Side-chain substitutions in a minibinder against TerB

The starting design is a 75-residue helical minibinder that lies along the N-terminal helix of its target, the tellurite resistance protein TerB. Every structure and outcome here is a computational prediction, and none comes from an assay.

Starting design: SRREQIEELRREILELFDEKIDKFSFLFGEGTRRQLEGIKNEFEANWDPEALMNEREFQELRREFEKMRRDLKSR

Target: MLSSIVSKARESFTSLKADAQKFKNESFLNAAMAASAMITVADGEISREEKQKAIAFVRAHEALSIFDPAEVAKKFKNYLDSLDKDNPDTDTDIAEITAMSDIGKVKKNPEQSRMVVRLAIAIGGADGDFDAQEQAQAAKIARELGLDPKEFDLT

A model of the two together, with the target as the first chain:
Amino acid sequence: MLSSIVSKARESFTSLKADAQKFKNESFLNAAMAASAMITVADGEISREEKQKAIAFVRAHEALSIFDPAEVAKKFKNYLDSLDKDNPDTDTDIAEITAMSDIGKVKKNPEQSRMVVRLAIAIGGADGDFDAQEQAQAAKIARELGLDPKEFDLT
Amino acid sequence: SRREQIEELRREILELFDEKIDKFSFLFGEGTRRQLEGIKNEFEANWDPEALMNEREFQELRREFEKMRRDLKSR
């Protein structure tokens, strides 16, 4: 009885693991990390401490466990650093254009586009309240991907 | 003791269920969560530690859990 229930769970999880491989690609990871970084910095400058907390959260996020955690952390940190207004080595206007271009590369795949928005909301809101500036940024990203922000409760 | 092993196995199974339910619900949505929570609820409703005092029943459950853990190991 109990072993058959565990066997049923194993079959379901294994099937879903196989389905999850459709998200295992660099363009999707880039878009997800770029979108997450754009939302994370939406309400202003980001301190070193805030950056480290966000990177630690992203590194440990189970939905991203299909990727190498070191690769996830590196990509996210690179986007955060490029969008950091206190970083003298970056032009944040150019960094924003680059991030939006990377996000846009998943636009033809609606399933990946929805996941990018969902991940970005989860990661960008990880530090507490999901404020109006973060909501506006998430809604902008959803619209750029051809999605209705109401689908994600972004009104 | 066997009773301690039974409770530890329950905890390990539920921890893996919760971990994978969260992951796959995030990836595939709330419909997936409801389906997977149904399996977890069935497990909890059928949890019978007295039946698991039987060595054969306990080892069958542990073997299925270890098989599941191996199948879901790594990314």

Binder F43, W47, L52 and L61 gather around target L2 at the start of that helix. Further along, binder F17, I21, F24, L36, M68 and L72 surround target F13. Binder F26 and L27 reach a neighbouring surface that includes target A63 and M115, while charged side chains meet target K8, R10 and E62. Each round makes substitutions in the parent, meaning the best design so far.

1. F28Y+L52K. Binder F28, in helix 1, rests against target L16, D19, A20 and F23, and L52, in helix 3, touches target L2. Predicted binding is weaker, so the parent stays. The tyrosine hydrogen-bonds to target D19 and the backbone of L16 and A20, but both it and binder L27 lose target F23. The lysine finds no steady partner. Lost nonpolar contact probably outweighs the new hydrogen bonds, though either substitution could be responsible.

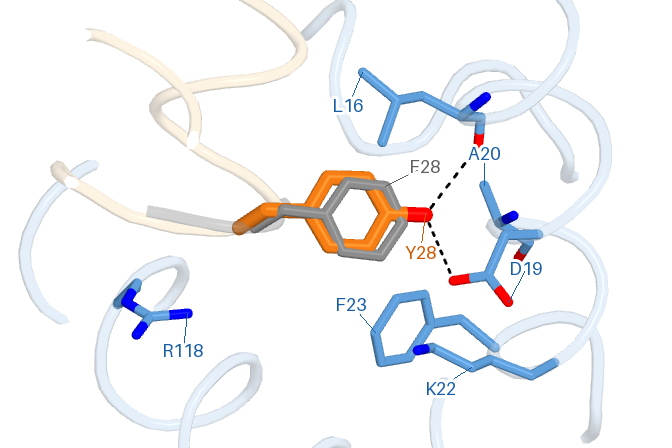
F28Y beside target L16, D19, A20 and F23, with the old side chain gray, the new one orange and target residues blue. In every panel, a dashed line is a polar contact in that particular model; the description keeps to bonds found in a majority of the models.

2. E42T. In helix 2, binder E42 lies against target I5 and forms a salt bridge with target K8. The variant performs about like the parent in silico and is not kept. Threonine still touches target I5, but the salt bridge goes, as does the contact between binder I39 and target K8. The ion pair seems to contribute little.

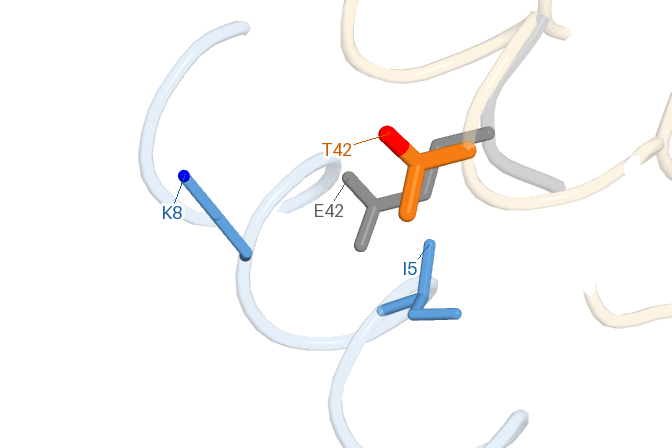
E42T with target I5 and K8.

3. E42D. This shortens the same glutamate, beside target I5 and K8, while preserving its charge. Predicted binding is essentially unchanged, and the parent stays. Aspartate reaches target I5 without pairing with K8, which again suggests that this salt bridge is dispensable.

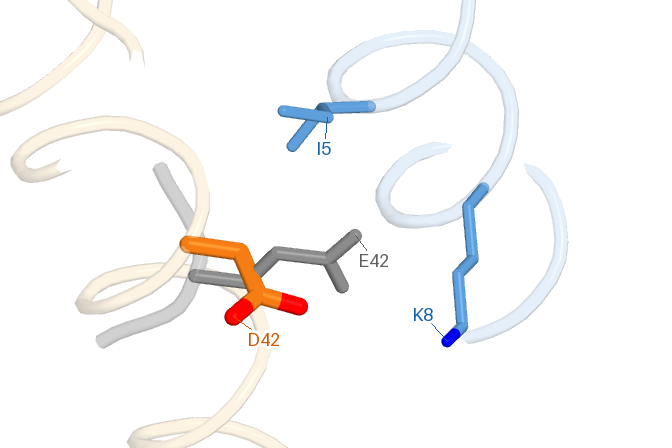
E42D with target I5 and K8.

4. L27M+K73S. Binder L27, in helix 1, contacts target F23, A63 and M115, and K73, in helix 4, makes a backbone hydrogen bond to target K17. The modelled interface improves, and this becomes the parent. Methionine lies against target A20, F23 and M115, while serine only grazes target K17. Binder K20 loses its salt bridge to target E62 in this model. A flexible, unbranched methionine may fit the nonpolar patch better, but the credit cannot be divided between the substitutions.

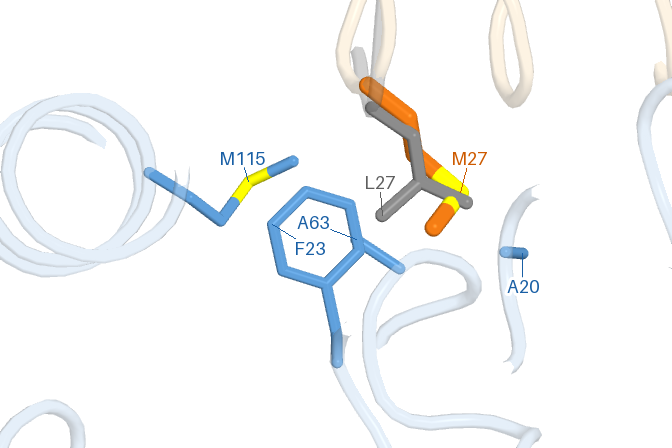
L27M among target A20, F23, A63 and M115.

5. K23Y. Binder K23, in helix 1, runs alongside target E62 and hydrogen-bonds to target S65. The substitution is computed to be unfavorable and is dropped. Tyrosine touches target E62 and A63 but loses the hydrogen bond. A flexible, positive side chain probably suits this acidic, polar loop better than a neutral ring.

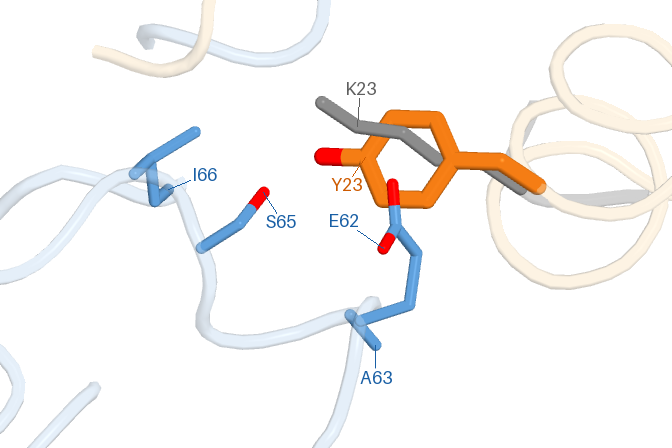
K23Y near target E62, A63, S65 and I66.

6. T32I. Binder T32, in helix 2, touches target L16. The change is computed to be about neutral, so threonine stays. Isoleucine meets the same leucine and no other target residue, so its extra hydrophobic surface apparently has little more to cover.

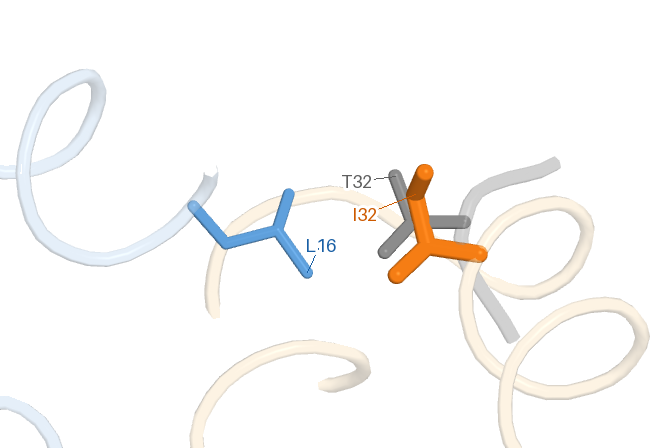
T32I next to target L16.

7. K23Y+M27W. Binder K23 engages target E62 and S65, and M27 sits against target A20, F23 and M115. The pair underperforms in silico and is discarded. Tyrosine touches only target A63. Tryptophan spreads over target F23, F28, A63, I66 and M115, while binder F26 loses target H61. Since K23Y is unfavorable alone, the tryptophan's own effect is unclear, but its wider reach does not rescue the pair.

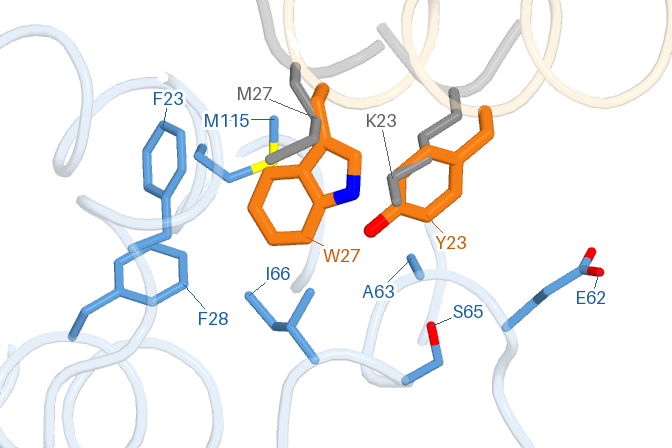
K23Y+M27W with target F23, F28, E62, A63, S65, I66 and M115.

8. E64R+S74G. Binder E64, in helix 4, contacts target S3 and V6, hydrogen-bonds to S7 and pairs with R10. Binder S74, in the tail, hydrogen-bonds to target K17. Predicted binding stays about level, and the parent is retained. Arginine gives up the salt bridge but hydrogen-bonds to target S7 and the backbone of S3. Glycine hardly reaches target K17, which gains a backbone hydrogen bond from binder S73. The new polar contacts may offset those lost.

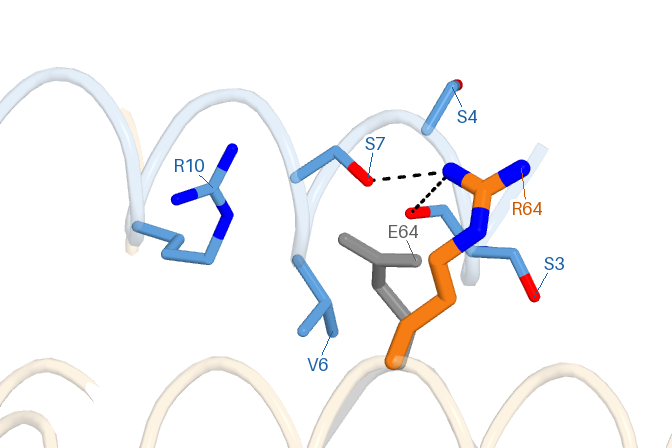
E64R with target S3, V6, S7 and R10.

9. I39F+L72D. Binder I39, in helix 2, lies over target K8 and A9, and L72, in helix 4, helps enclose target F13. The modelled interface deteriorates, and neither change is kept. Phenylalanine adds target S12, aspartate makes no lasting contact, and binder I21 also loses target F13. A charge in the nonpolar cluster around that ring is a plausible cause, although the larger residue at 39 may contribute.

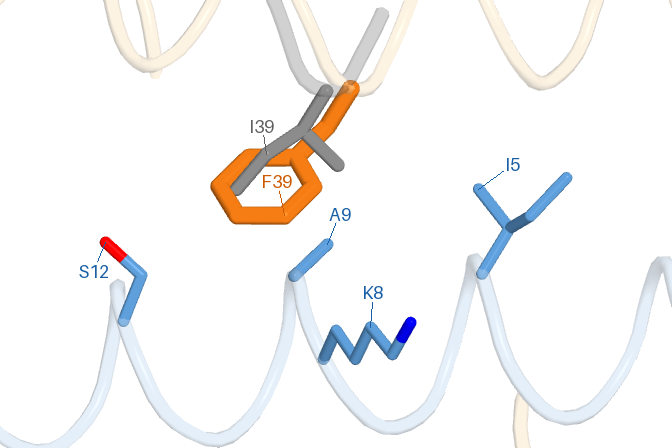
I39F beside target I5, K8, A9 and S12.

10. M27F+E64K. Binder M27 touches target A20, F23 and M115, while E64 has its polar links to target S7 and R10. This combination gives weaker predicted binding, leaving the parent in place. Phenylalanine keeps methionine's partners and also meets target A63 and I66. Lysine stays against target S3 and V6 but, unlike the earlier arginine, makes no hydrogen bond to S7. That loss or the rigid ring at 27 could explain the result.

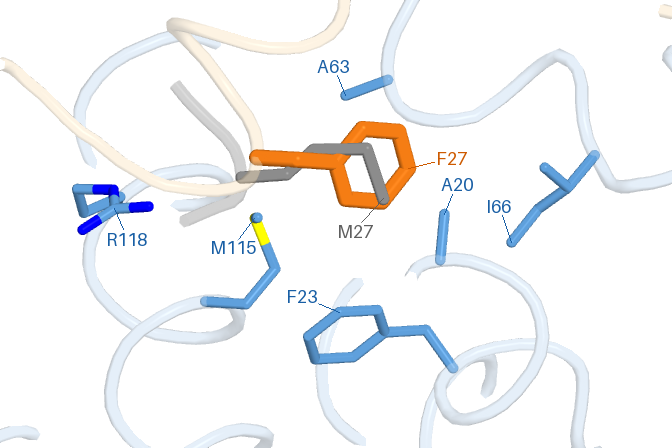
M27F among target A20, F23, A63, I66 and M115.

11. E19R. Binder E19, in helix 1, holds its negative charge close to that of target E62. The variant outperforms the parent in silico and replaces it, carrying L27M+K73S along. Arginine rests against target E62. No salt bridge between them is evident, so the likely benefit is relief of repulsion and a better general charge match.

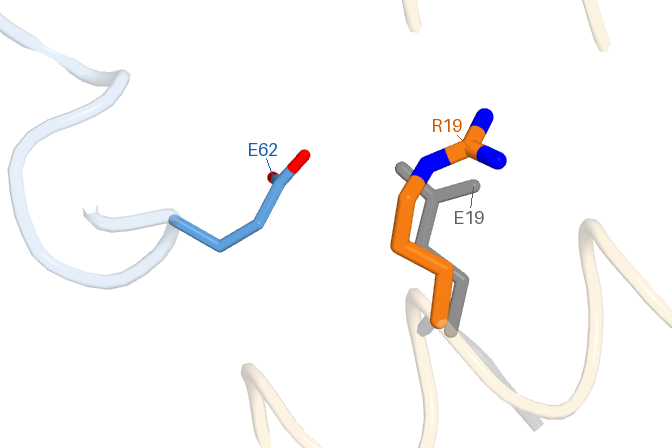
E19R next to target E62.

12. F24E. Binder F24, in helix 1, lies across target F13, L16 and K17. Predicted binding is much weaker, and phenylalanine stays. Glutamate still touches target F13 and L16 but loses K17, despite their opposite charges. The likely costs are removing the ring and placing a carboxylate against nonpolar side chains.

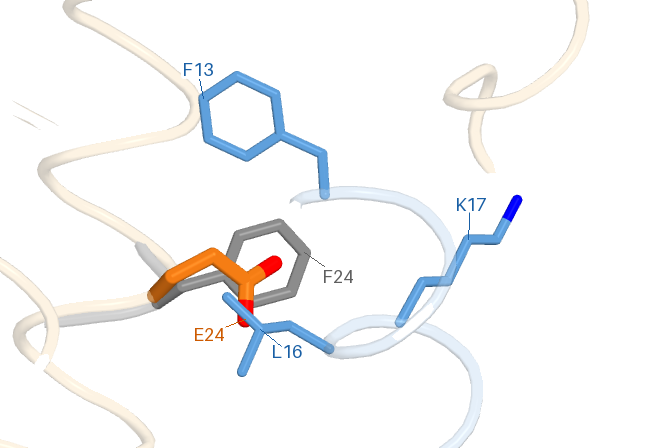
F24E with target F13, L16 and K17.

13. F26W+N46K. Binder F26, in helix 1, nestles among target H61, A63, M115, R118, L119 and A122, with a backbone hydrogen bond to R118. Binder N46, in helix 2, touches target I5. The pair is computed to be strongly unfavorable and is dropped. Tryptophan loses target H61, A122 and the hydrogen bond, while lysine keeps target I5. The indole may be too bulky for the site, but an effect of the added charge cannot be excluded.

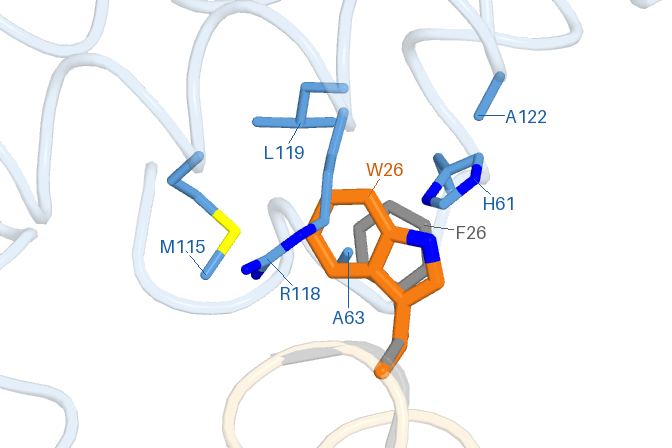
F26W among target H61, A63, M115, R118, L119 and A122.

14. F17M+F26T. Binder F17, in helix 1, contacts target A9 and F13, and F26 occupies the site just described. The modelled interface fares about as well as before, and the parent stays. Methionine keeps only target F13. Threonine keeps target A63, L119 and the backbone hydrogen bond to R118, and binder M27 gains its own backbone bond to that arginine. These bonds may compensate for lost packing, and a large ring at 26 appears not to be essential.

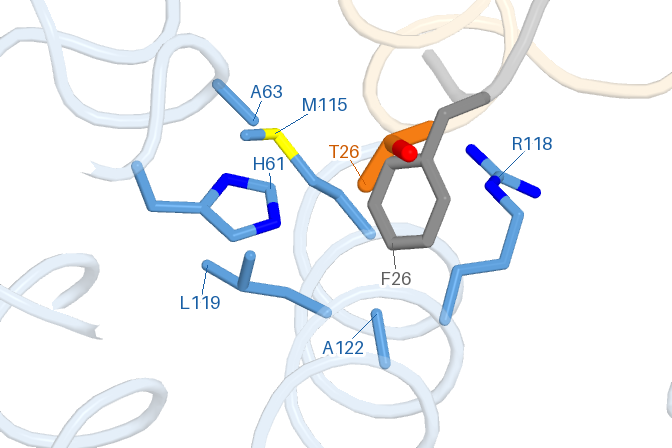
F26T among target H61, A63, M115, R118, L119 and A122.

15. F24L. The binder ring spanning target F13, L16 and K17 becomes a smaller aliphatic side chain. The variant underperforms by a wide margin in silico and is discarded. Leucine retains target F13 and L16 but misses K17. Binder M27 also loses target A63, and binder T32 loses target L16. Taken with F24E, this suggests that the site needs the ring's size and flat shape as well as its hydrophobicity.

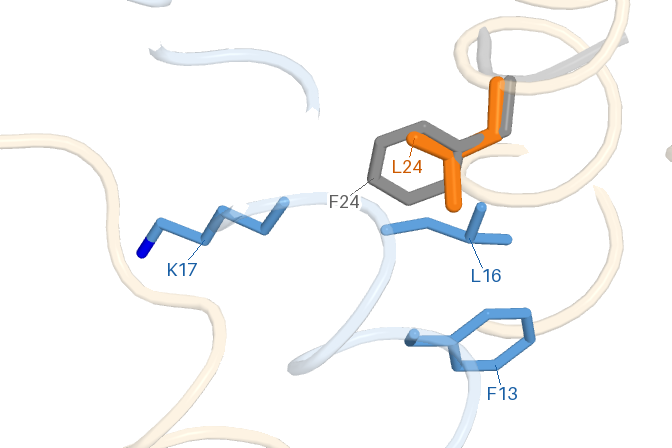
F24L with target F13, L16 and K17.

16. L52E. Binder L52 belongs to the nonpolar group around target L2. The modelled interface deteriorates sharply, so leucine stays. Glutamate has no stable target contact, and binder E64 loses its hold on target S7. Lysine also failed to engage here in round 1, so leucine probably helps cover target L2 and may brace the binder's own helices.

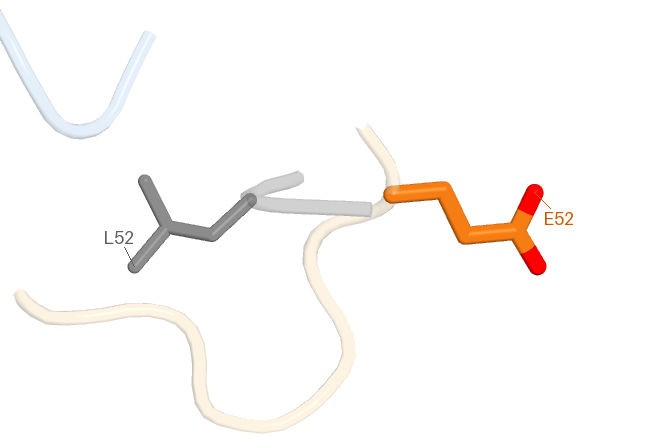
L52E, with the old binder laid onto the new pose and no target residue close enough to be drawn.

17. R75K. The binder's C-terminal arginine touches target I66 and P69 and hydrogen-bonds to the backbone of target F67. Predicted binding weakens, and the change is not kept. Lysine only brushes target K24, S65 and I66. Since the charge is preserved, arginine's reach and hydrogen-bonding geometry are probably what matter.

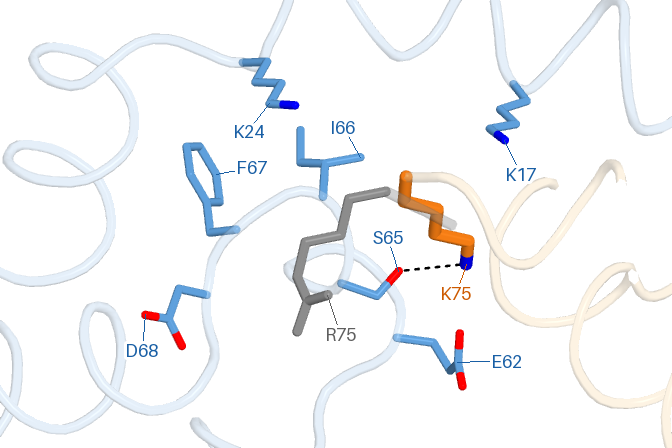
R75K near target K24, S65, I66, F67 and D68.

18. K20N+K23Y. In the current parent, binder K20, in helix 1, touches target F13 and forms a salt bridge with target E62, while K23 engages target E62 and S65. The pair is computed to be highly unfavorable and is rejected. Asparagine keeps target F13 without the salt bridge, and tyrosine meets target E62 and A63 without bonding to S65. Binder E64 also loses its polar links to target S7 and R10. Removing both positive charges near target E62 may explain a larger setback than K23Y alone caused, though that round had a different parent.

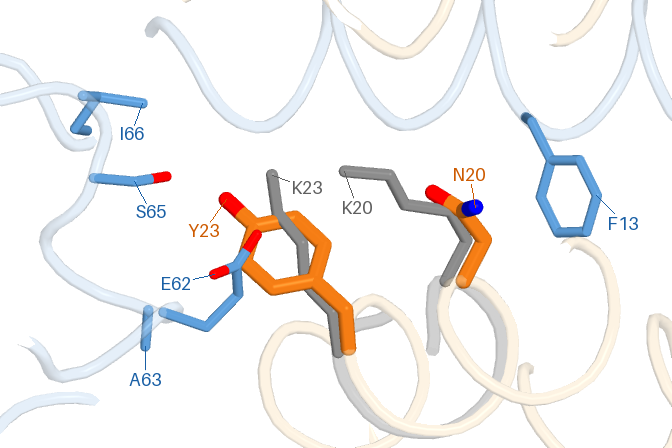
K20N+K23Y with target F13, E62, A63, S65 and I66.

The best design overall is the parent from round 11, E19R+L27M+K73S. Its predicted binding is much stronger than that of the starting design, and its interface is modelled with confidence.

Final design: SRREQIEELRREILELFDRKIDKFSFMFGEGTRRQLEGIKNEFEANWDPEALMNEREFQELRREFEKMRRDLSSR

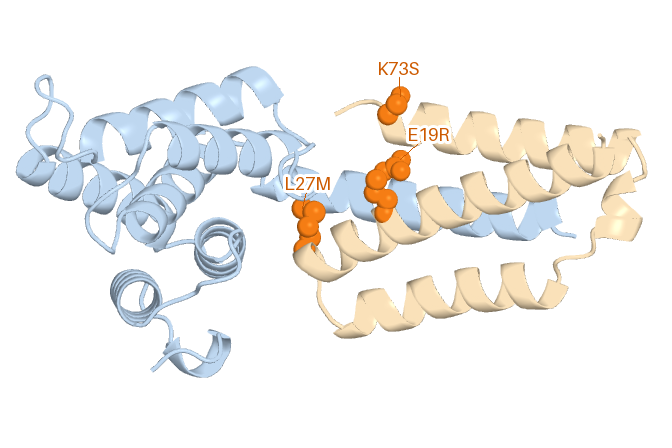
The final complex, with the target pale blue, the binder pale orange and side chains that differ from the start as orange spheres.

Against TerB, the predictions favor a nonpolar cradle for the N-terminal helix. The clearest preferences are phenylalanine at binder position 24, against target F13 and L16, and leucine at 52, against target L2. Avoid charges at either position and a smaller side chain at 24. Binder F28 and L72 also look worth keeping, though that evidence comes from paired substitutions.

Around target E62, the models favor positive side chains: arginine at binder position 19 and lysines at 20 and 23. They also prefer arginine to lysine at 75, where it reaches the target backbone. Methionine at 27 is favored together with serine at 73, whereas every variant with a bulkier aromatic at 26 or 27 underperforms in silico, always alongside another change. Binder positions 32 and 42 tolerate the substitutions tried, with no predicted gain.